Binder edits against a Desulfovibrionaceae DNA-binding protein

A tryptophan, the largest of the side chains, sits in the site studied here, among tyrosines, a methionine and several charged residues. The target is a DNA-binding protein from Desulfovibrionaceae, possibly just one domain of it, and the binder is a helical minibinder of 92 residues. All structures and binding effects described here are computed, and none is measured in a laboratory.

Target sequence: MDIRGPFHNQKNAAKYCGYSPSTFCKKLKGYKLPMAGPDLKRYPQSVLDAWMENPEAFRPQKRRARHKPVQVKV

Starting binder: MPRNNRDDDDFDEELMDIMFGYARKLREYKEELERRLGEEEARRELRRLAERAKREHKEEVRRAARRHGKSVREAEEHFDEQARRLLRIFGL

Folding the sequences together gives this model.
């Protein structure tokens, strides 16, 4: 996946996606997005677009499911 | 009784879940259409199905707004804006 900017802080990433920062943060707890910047606090816009298109692609694997991926319906 | 910020957060999260459901429907349609049709014909058909699915998910938004005591008009406008971005992401 090509990582492309702009690169957003959390507040701007939430605004770009159209949600409050609190809702954005709460929802993100279920996903692992590739982050950027030296402190890994920046959200590449290309990553946000991909996430909005297919959130399931960014699900972390669970311990029991790590032998084989489990299909997760969204 | 006063309302608290948790109800607003619950409503926002429900709206986000509705939007994820819309995106999932679009992905399912796109995958199916691209298997059967050429790229341009699939995009044309997907645009038509996306408009139908948009209306269906917008009805879910209206119901959610009513349940949470929120402005239906504001929720619909927010959904329309988010749907426009989502469609752009899908190339529509």
């Amino acid at each position: 996946m090509d990582i492309r900017g702009p690169f957003h802080n959390q507040k701007n990433a939430a605004k770009y996606c159209g949600y409050s920062p609190s809702t954005f943060c709460k929802k993100l707890k279920g996903y692992k997005l590739p982050m950027a910047g030296p402190d890994l606090k920046r959200y590449p816009q290309s990553v946000l677009d991909a996430w909005m298109e297919n959130p399931e692609a960014f699900r972390p694997q669970k311990r029991r499911a790590r032998h084989k991926p489990v299909q997760v319906k969204v | 009784m006063p309302r608290n910020n948790r109800d607003d957060d619950d409503f926002d999260e429900e709206l986000m879940d509705i939007m994820f459901g819309y995106a999932r429907k679009l992905r399912e349609y796109k995958e199916e259409l691209e298997r059967r049709l050429g790229e341009e014909e699939a995009r044309r058909e997907l645009r038509r199905l996306a408009e139908r699915a948009k209306r269906e998910h917008k009805e879910e938004v209206r119901r959610a707004a009513r349940r949470h005591g929120k402005s239906v008009r504001e929720a619909e406008e927010h959904f329309d804006e988010q749907a426009r971005r989502l469609l752009r992401i899908f190339g529509l």

In the starting model, binder helix 1 lays M16 and F20 against target W51, and its E13 and D17 pair with target K26 and K27. Helix 3 meets the target's Y16 to Y19 stretch and the helix bearing M52 and E53. Each step edits the binder and is compared with the template, the best design so far.

1. What does M16F/Q82M do? The ranking hardly moves, and the template stays. In helix 1, F16 covers target Y19, K27 and W51 as methionine does, so this hydrophobic patch seems to have room for a ring. In helix 3, M82 still lies against target Y19 but lacks the amide that hydrogen bonds to the G18 backbone. New bonds from binder D12 to target S20 may offset that loss.

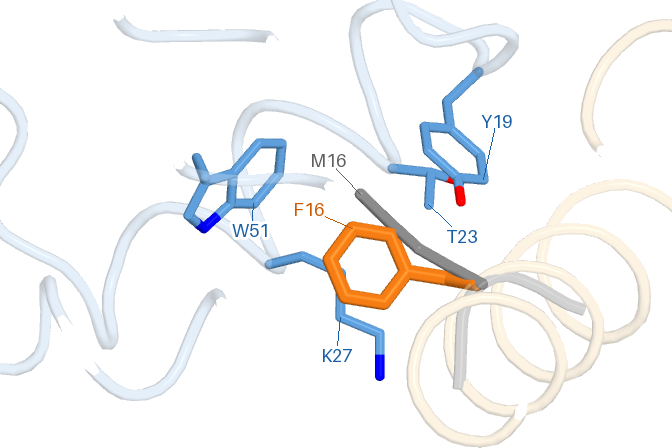
M16F beside target Y19, T23, K27 and W51, with the old side chain in gray, the new one in orange and target residues in blue. Here and below, any dashes link polar atoms that lie close in one sampled model; the text follows the consensus of the predictions, so the two can differ.

2. How does D12L/M19G/Q82N/R85E fare? It ranks far lower and is dropped. The model cannot place this variant reliably, so only the old contacts offer clues. Binder R85 hydrogen bonds to the backbone of target Y16, near the end of a helix, where exposed carbonyls would likely repel glutamate. Glycine at 19 may also loosen binder helix 1.

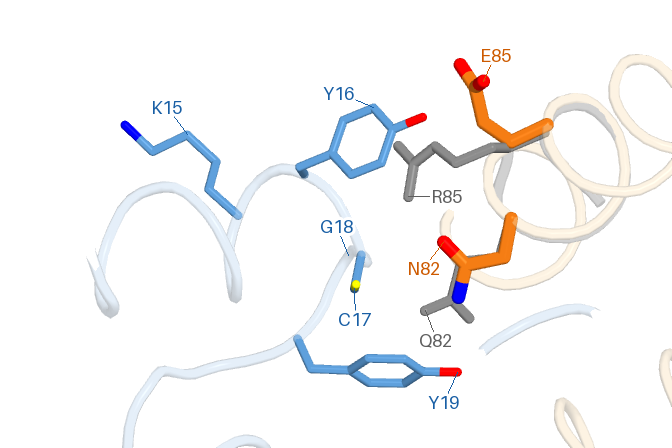
R85E and Q82N near target Y16, C17, G18 and Y19, with the variant overlaid on the template's pose.

3. What comes of E13M/Q82N? The design ranks higher and becomes the template. Binder position 13 gives up its salt bridge to target K26, and methionine spreads over T23, K26 and K27, whose lysine stems offer a nonpolar surface. The shorter N82 loses its bond to target G18 and only grazes that loop. Either edit could be responsible for the gain.

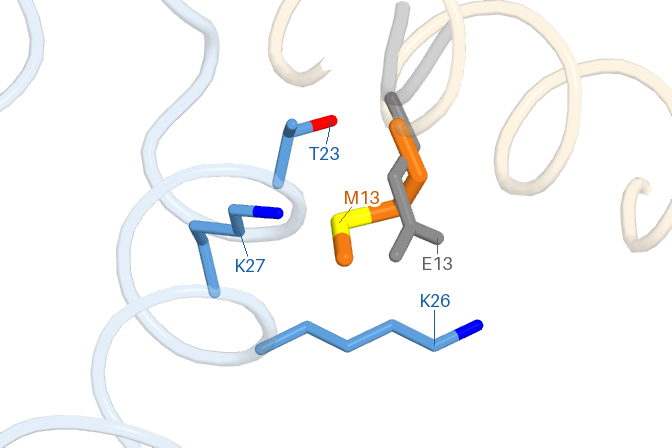
E13M beside target T23, K26 and K27.

4. What is the effect of D12S/F90Y? It is computed to be strongly unfavorable, and the template stands. Binder S12 still touches target T23, and Y90, at the end of helix 3, still touches target E53. Binder A23 gains contact with E53 while I89 loses target M52, but these small shifts do not explain so large a fall.

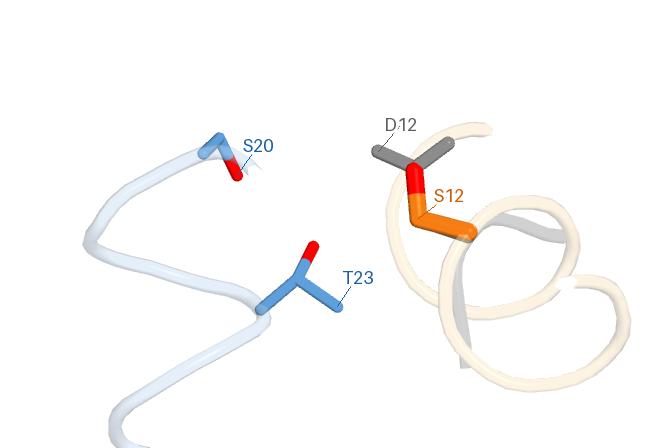
D12S beside target S20 and T23.

5. How does D12E/R27V compare? Its predicted effect is strongly negative, so it is set aside. No dependable complex emerges. In the template, binder D12 touches target T23 and R27 reaches target N54. Valine is short, has no polar group and suits helices poorly, making R27V a plausible cause, though the pair is not separated here.

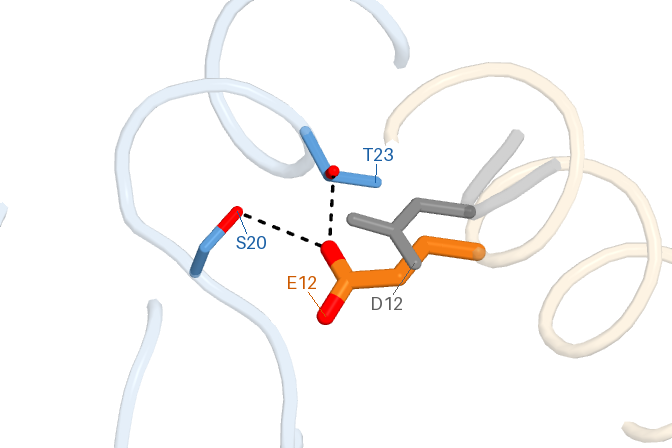
D12E beside target S20 and T23.

6. Where does D9N/N82S rank? It ranks lower, and neither edit is kept. Binder N9 gains a hydrogen bond to target S22 but removes a negative charge near K26. S82 withdraws from target C17 and G18 and just brushes Y19. The new bond apparently does not make up for the lost charge or reach.

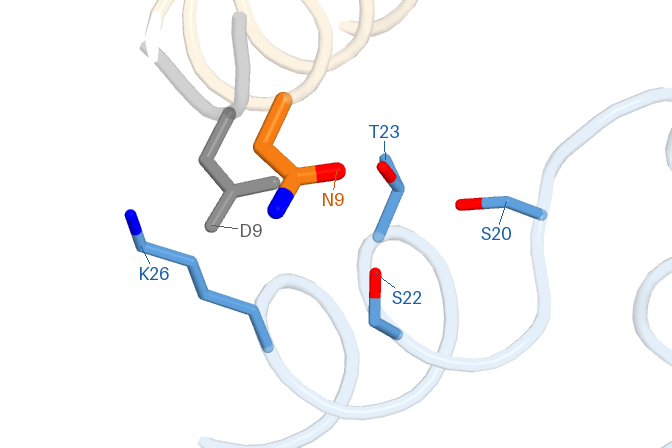
D9N beside target S20, S22, T23 and K26.

7. What happens with A23I/R85K? The pair is computed to be unfavorable and is discarded. Binder I23 adds nonpolar contact with target M52 and P55. K85 keeps its hold on target Y16 but loses the C17 backbone bond and the M52 contact. Arginine's broad guanidinium can span neighboring carbonyls more readily than lysine's amine, so charge alone may be insufficient here.

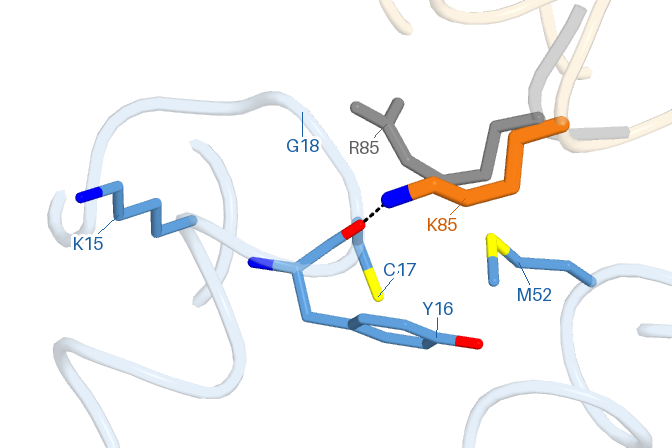
R85K beside target Y16, C17, G18 and M52.

8. How does M13E/M19L/H57E/N82R turn out? It ranks far below the template, which stays. Its position on the target is uncertain. The edits remove the methionine lying across target T23, K26 and K27 and put a long arginine near the G18 loop, possibly crowding it. Binder M19 only skims target Y19, and H57 in helix 2 has no lasting target contact.

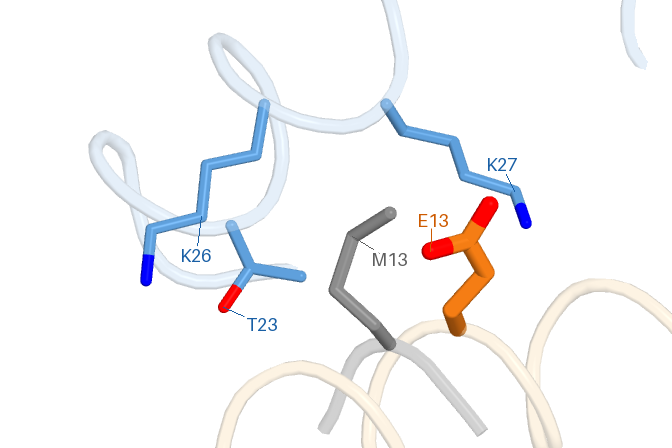
M13E beside target T23, K26 and K27.

9. What does I89L/F90I do at the end of helix 3? The predicted effect is large and negative, and the edits are dropped. Binder L89 retains target D49 but loses M52 and E53, while I90 and L86 touch E53. Both replacements are hydrophobic, which suggests that side-chain shape matters against this target helix.

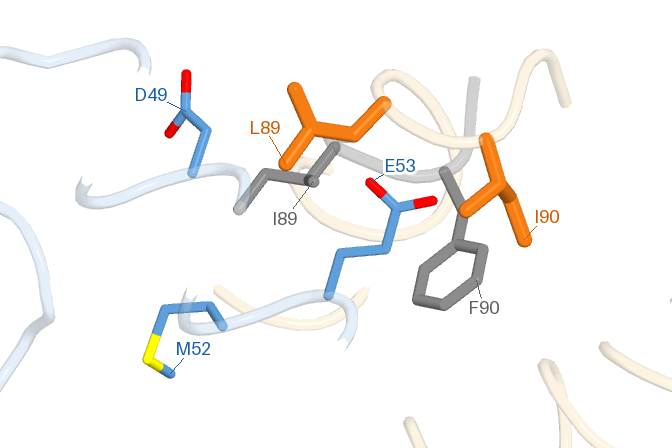
I89L and F90I beside target D49, M52 and E53.

10. What is the effect of D12E/Y29I? It is computed to be favorable, and both edits enter the template. Binder D12 rests against target T23, whereas E12, one carbon longer, also touches Y19 and S20 and hydrogen bonds to the S20 backbone and the S20 and T23 side chains. A carboxylate suits such donors at the start of a helix. Binder position 29 has no persistent target contact, so E12 is the likelier contributor, which also casts suspicion on R27V in step 5.

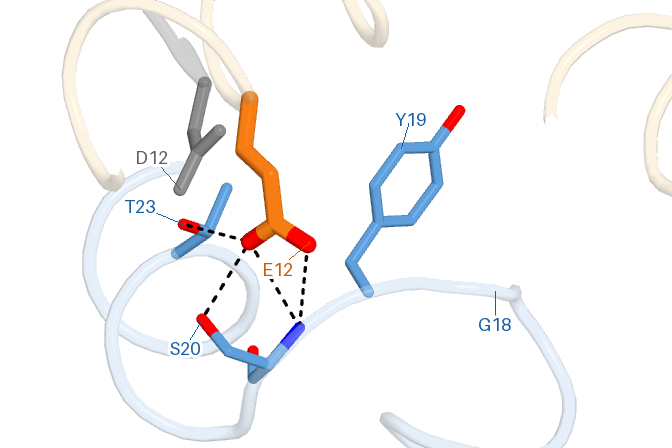
D12E beside target G18, Y19, S20 and T23.

11. How does M13N/L86E fare? The variant ranks lower and is not kept. Binder N13 trades nonpolar contact with target K26 and K27 for a hydrogen bond to K27. E86 presses closer to target M52 than leucine does, but brings a negative charge near that nonpolar side chain and the acidic E53. Either change could be the cost.

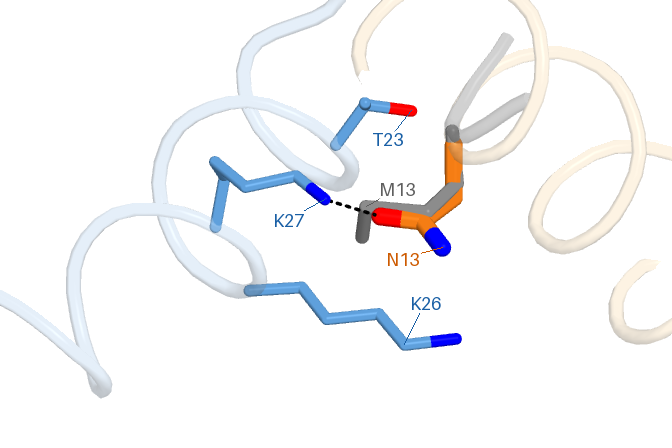
M13N beside target T23, K26 and K27.

12. What comes of D9E/G21A/K30R/K70V? The predicted effect is positive, and this becomes the template. Binder E9 keeps the bond that D9 now makes to target S22, and R30 adds a salt bridge to target E53. A21 and the loop residue V70 make no regular target contact, though alanine may steady helix 1. Elsewhere, binder L15 gains contact with target Y19 as H78 loses it, N82 bonds to the G18 backbone and L86 settles against M52. No single edit can be credited.

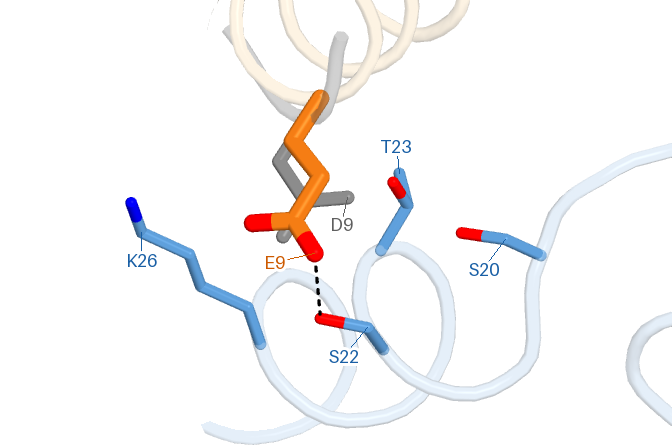
D9E beside target S20, S22, T23 and K26.

13. Where does M13N/M16E/R85K/L86Q rank? It ranks much lower and is discarded. The model finds no reliable binding arrangement. Binder M16 lies among target Y19, K27 and W51, where partly burying a carboxylate is probably costly. The other edits alter positions that grip target K26, the C17 backbone and M52, so both binder helices may suffer.

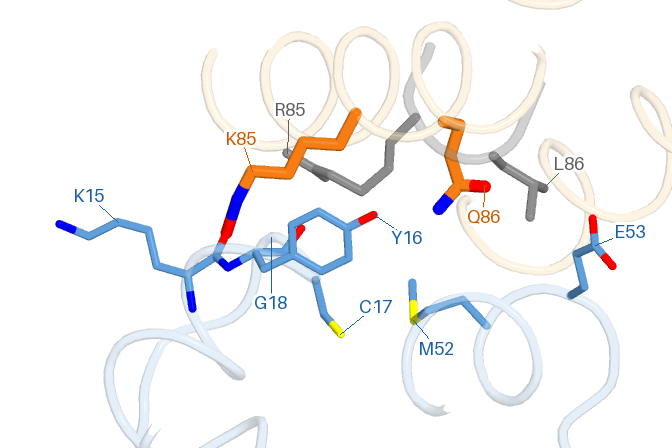
R85K and L86Q beside target Y16, C17, M52 and E53.

14. What happens with M13E/H78Q? The computed effect is about neutral, and the template stays. Binder E13 gives up target T23 and K27 but restores the K26 salt bridge, and Q78 bonds to the target G18 backbone as histidine does. Position 13 thus seems to accept either chemistry, so it may not be what drives steps 3 and 8.

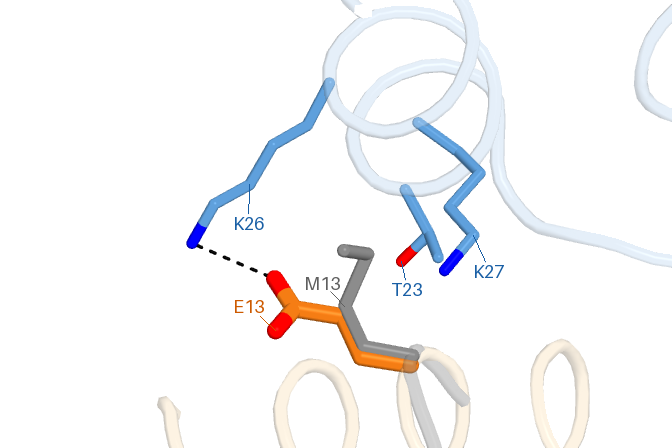
M13E beside target T23, K26 and K27.

15. How does F20M/R85D compare? It is computed to be highly unfavorable and is set aside. The complex is too uncertain to read new contacts. Binder F20 fits among target K27, Y31, W51 and P55, where flexible methionine may fill the space less well. Aspartate at 85 cannot donate arginine's bonds to the target Y16 and C17 backbone.

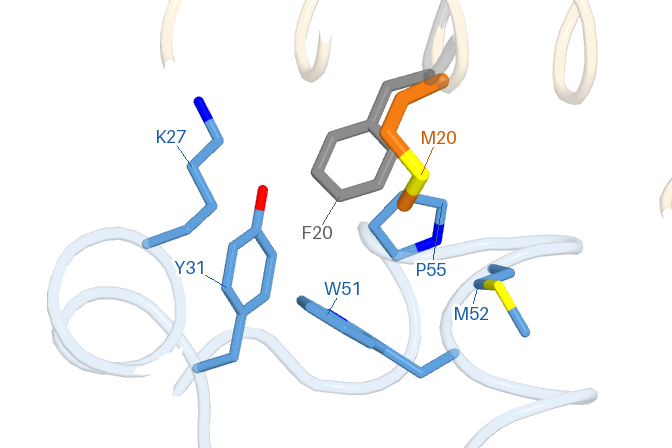
F20M near target K27, Y31, W51 and P55, with the variant overlaid on the template's pose.

16. What does R27S/R85L do? It ranks far lower, leaving the template unchanged. No trustworthy placement is found. Binder R27 bonds to target N54 and the E53 backbone and pairs with E56, a network probably beyond serine's reach. Leucine at 85 could offer nonpolar contact but none of arginine's backbone bonds.

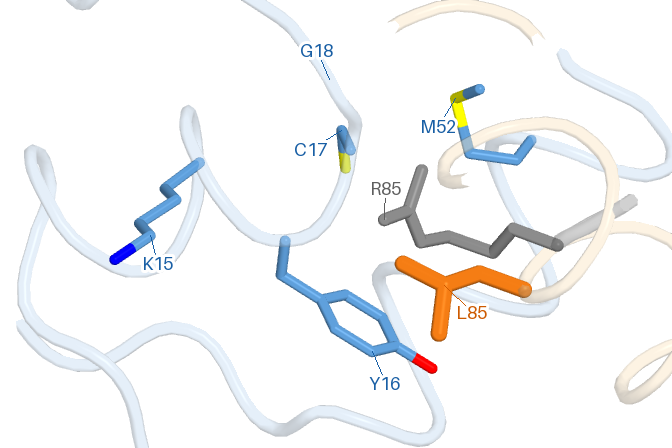
R85L beside target Y16, C17, G18 and M52.

17. How does E12Y/R30E/N82Q/L86F turn out? The predicted effect is sharply negative, and no edit is kept. The binder's placement is unresolved. Tyrosine removes the carboxylate that bonds to target S20 and T23, and E30 puts a like charge opposite target E53. The larger Q82 and F86 might also disturb the fit at target G18 and M52.

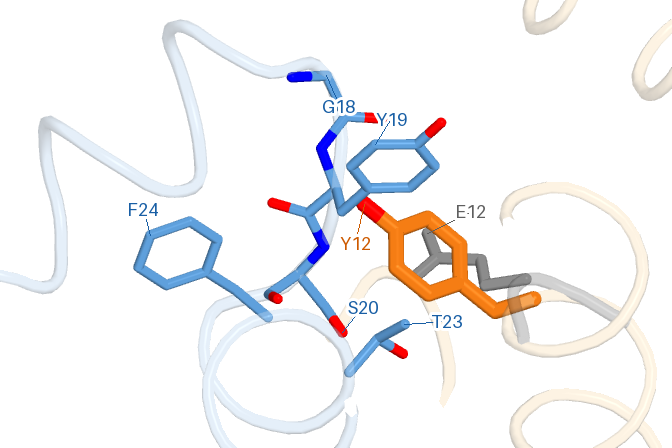
E12Y near target Y19, S20 and T23, with the variant overlaid on the template's pose.

18. What comes of E12K/M16Y/A23I/I89K? The set is computed to be very unfavorable and is dropped. The model yields no convincing complex. Binder K12 cannot accept the bonds from target S20 and T23, and K89 replaces a snug nonpolar contact with target M52. Y16 brings a hydroxyl toward target W51, and I23 adds bulk near M52. Their separate effects are unknown.

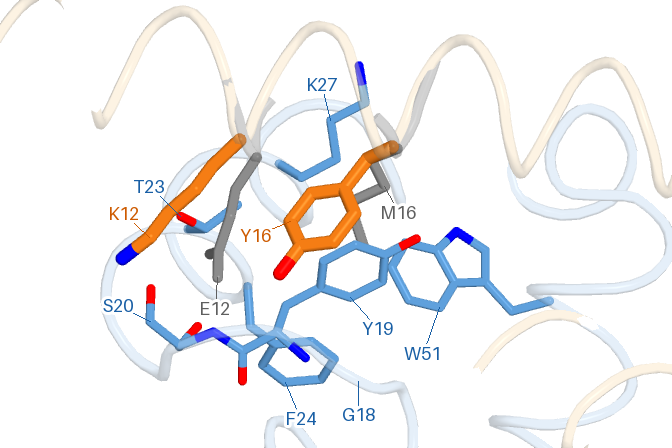
M16Y and E12K near target Y19, S20, T23, K27 and W51, with the variant overlaid on the template's pose.

The best design is the template from step 12, carrying D9E/D12E/E13M/G21A/Y29I/K30R/K70V/Q82N. It ranks far higher than the start, and its interface is predicted with confidence.

Final binder: MPRNNRDDEDFEMELMDIMFAYARKLREIREELERRLGEEEARRELRRLAERAKREHKEEVRRAARRHGVSVREAEEHFDENARRLLRIFGL

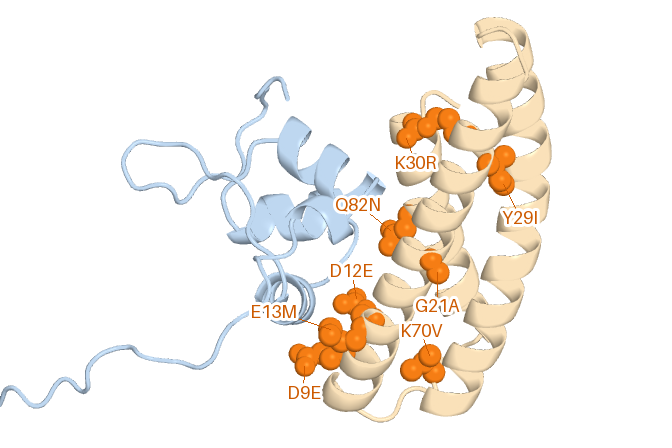
The final complex, with the target in pale blue, the binder in pale orange and side chains that differ from the start as orange spheres.

The predictions favor a nonpolar center with polar anchors around it, though each preference is inferred from edits made in groups. Binder M16 and F20 cover the patch around target W51, with phenylalanine apparently tolerated at 16. L86, I89 and F90 fit the target helix bearing M52 and E53. Glutamate at binder 12 suits target S20 and T23, while E9 bonds to S22 and D17 pairs with K27. Position 13 appears to take methionine or glutamate.

The predictions also favor binder R85 against the target Y16 and C17 backbone and R27 against E53, N54 and E56, since every variant replacing either ranks lower. Binder R24 and R30 add salt bridges to that acidic edge, and hydrogen-bond donors at 78 and 82 meet target G18. They argue against acids at binder 16, 30, 85 or 86, against lysine or tyrosine at 12, and against reshaping the hydrophobic pair at 89 and 90.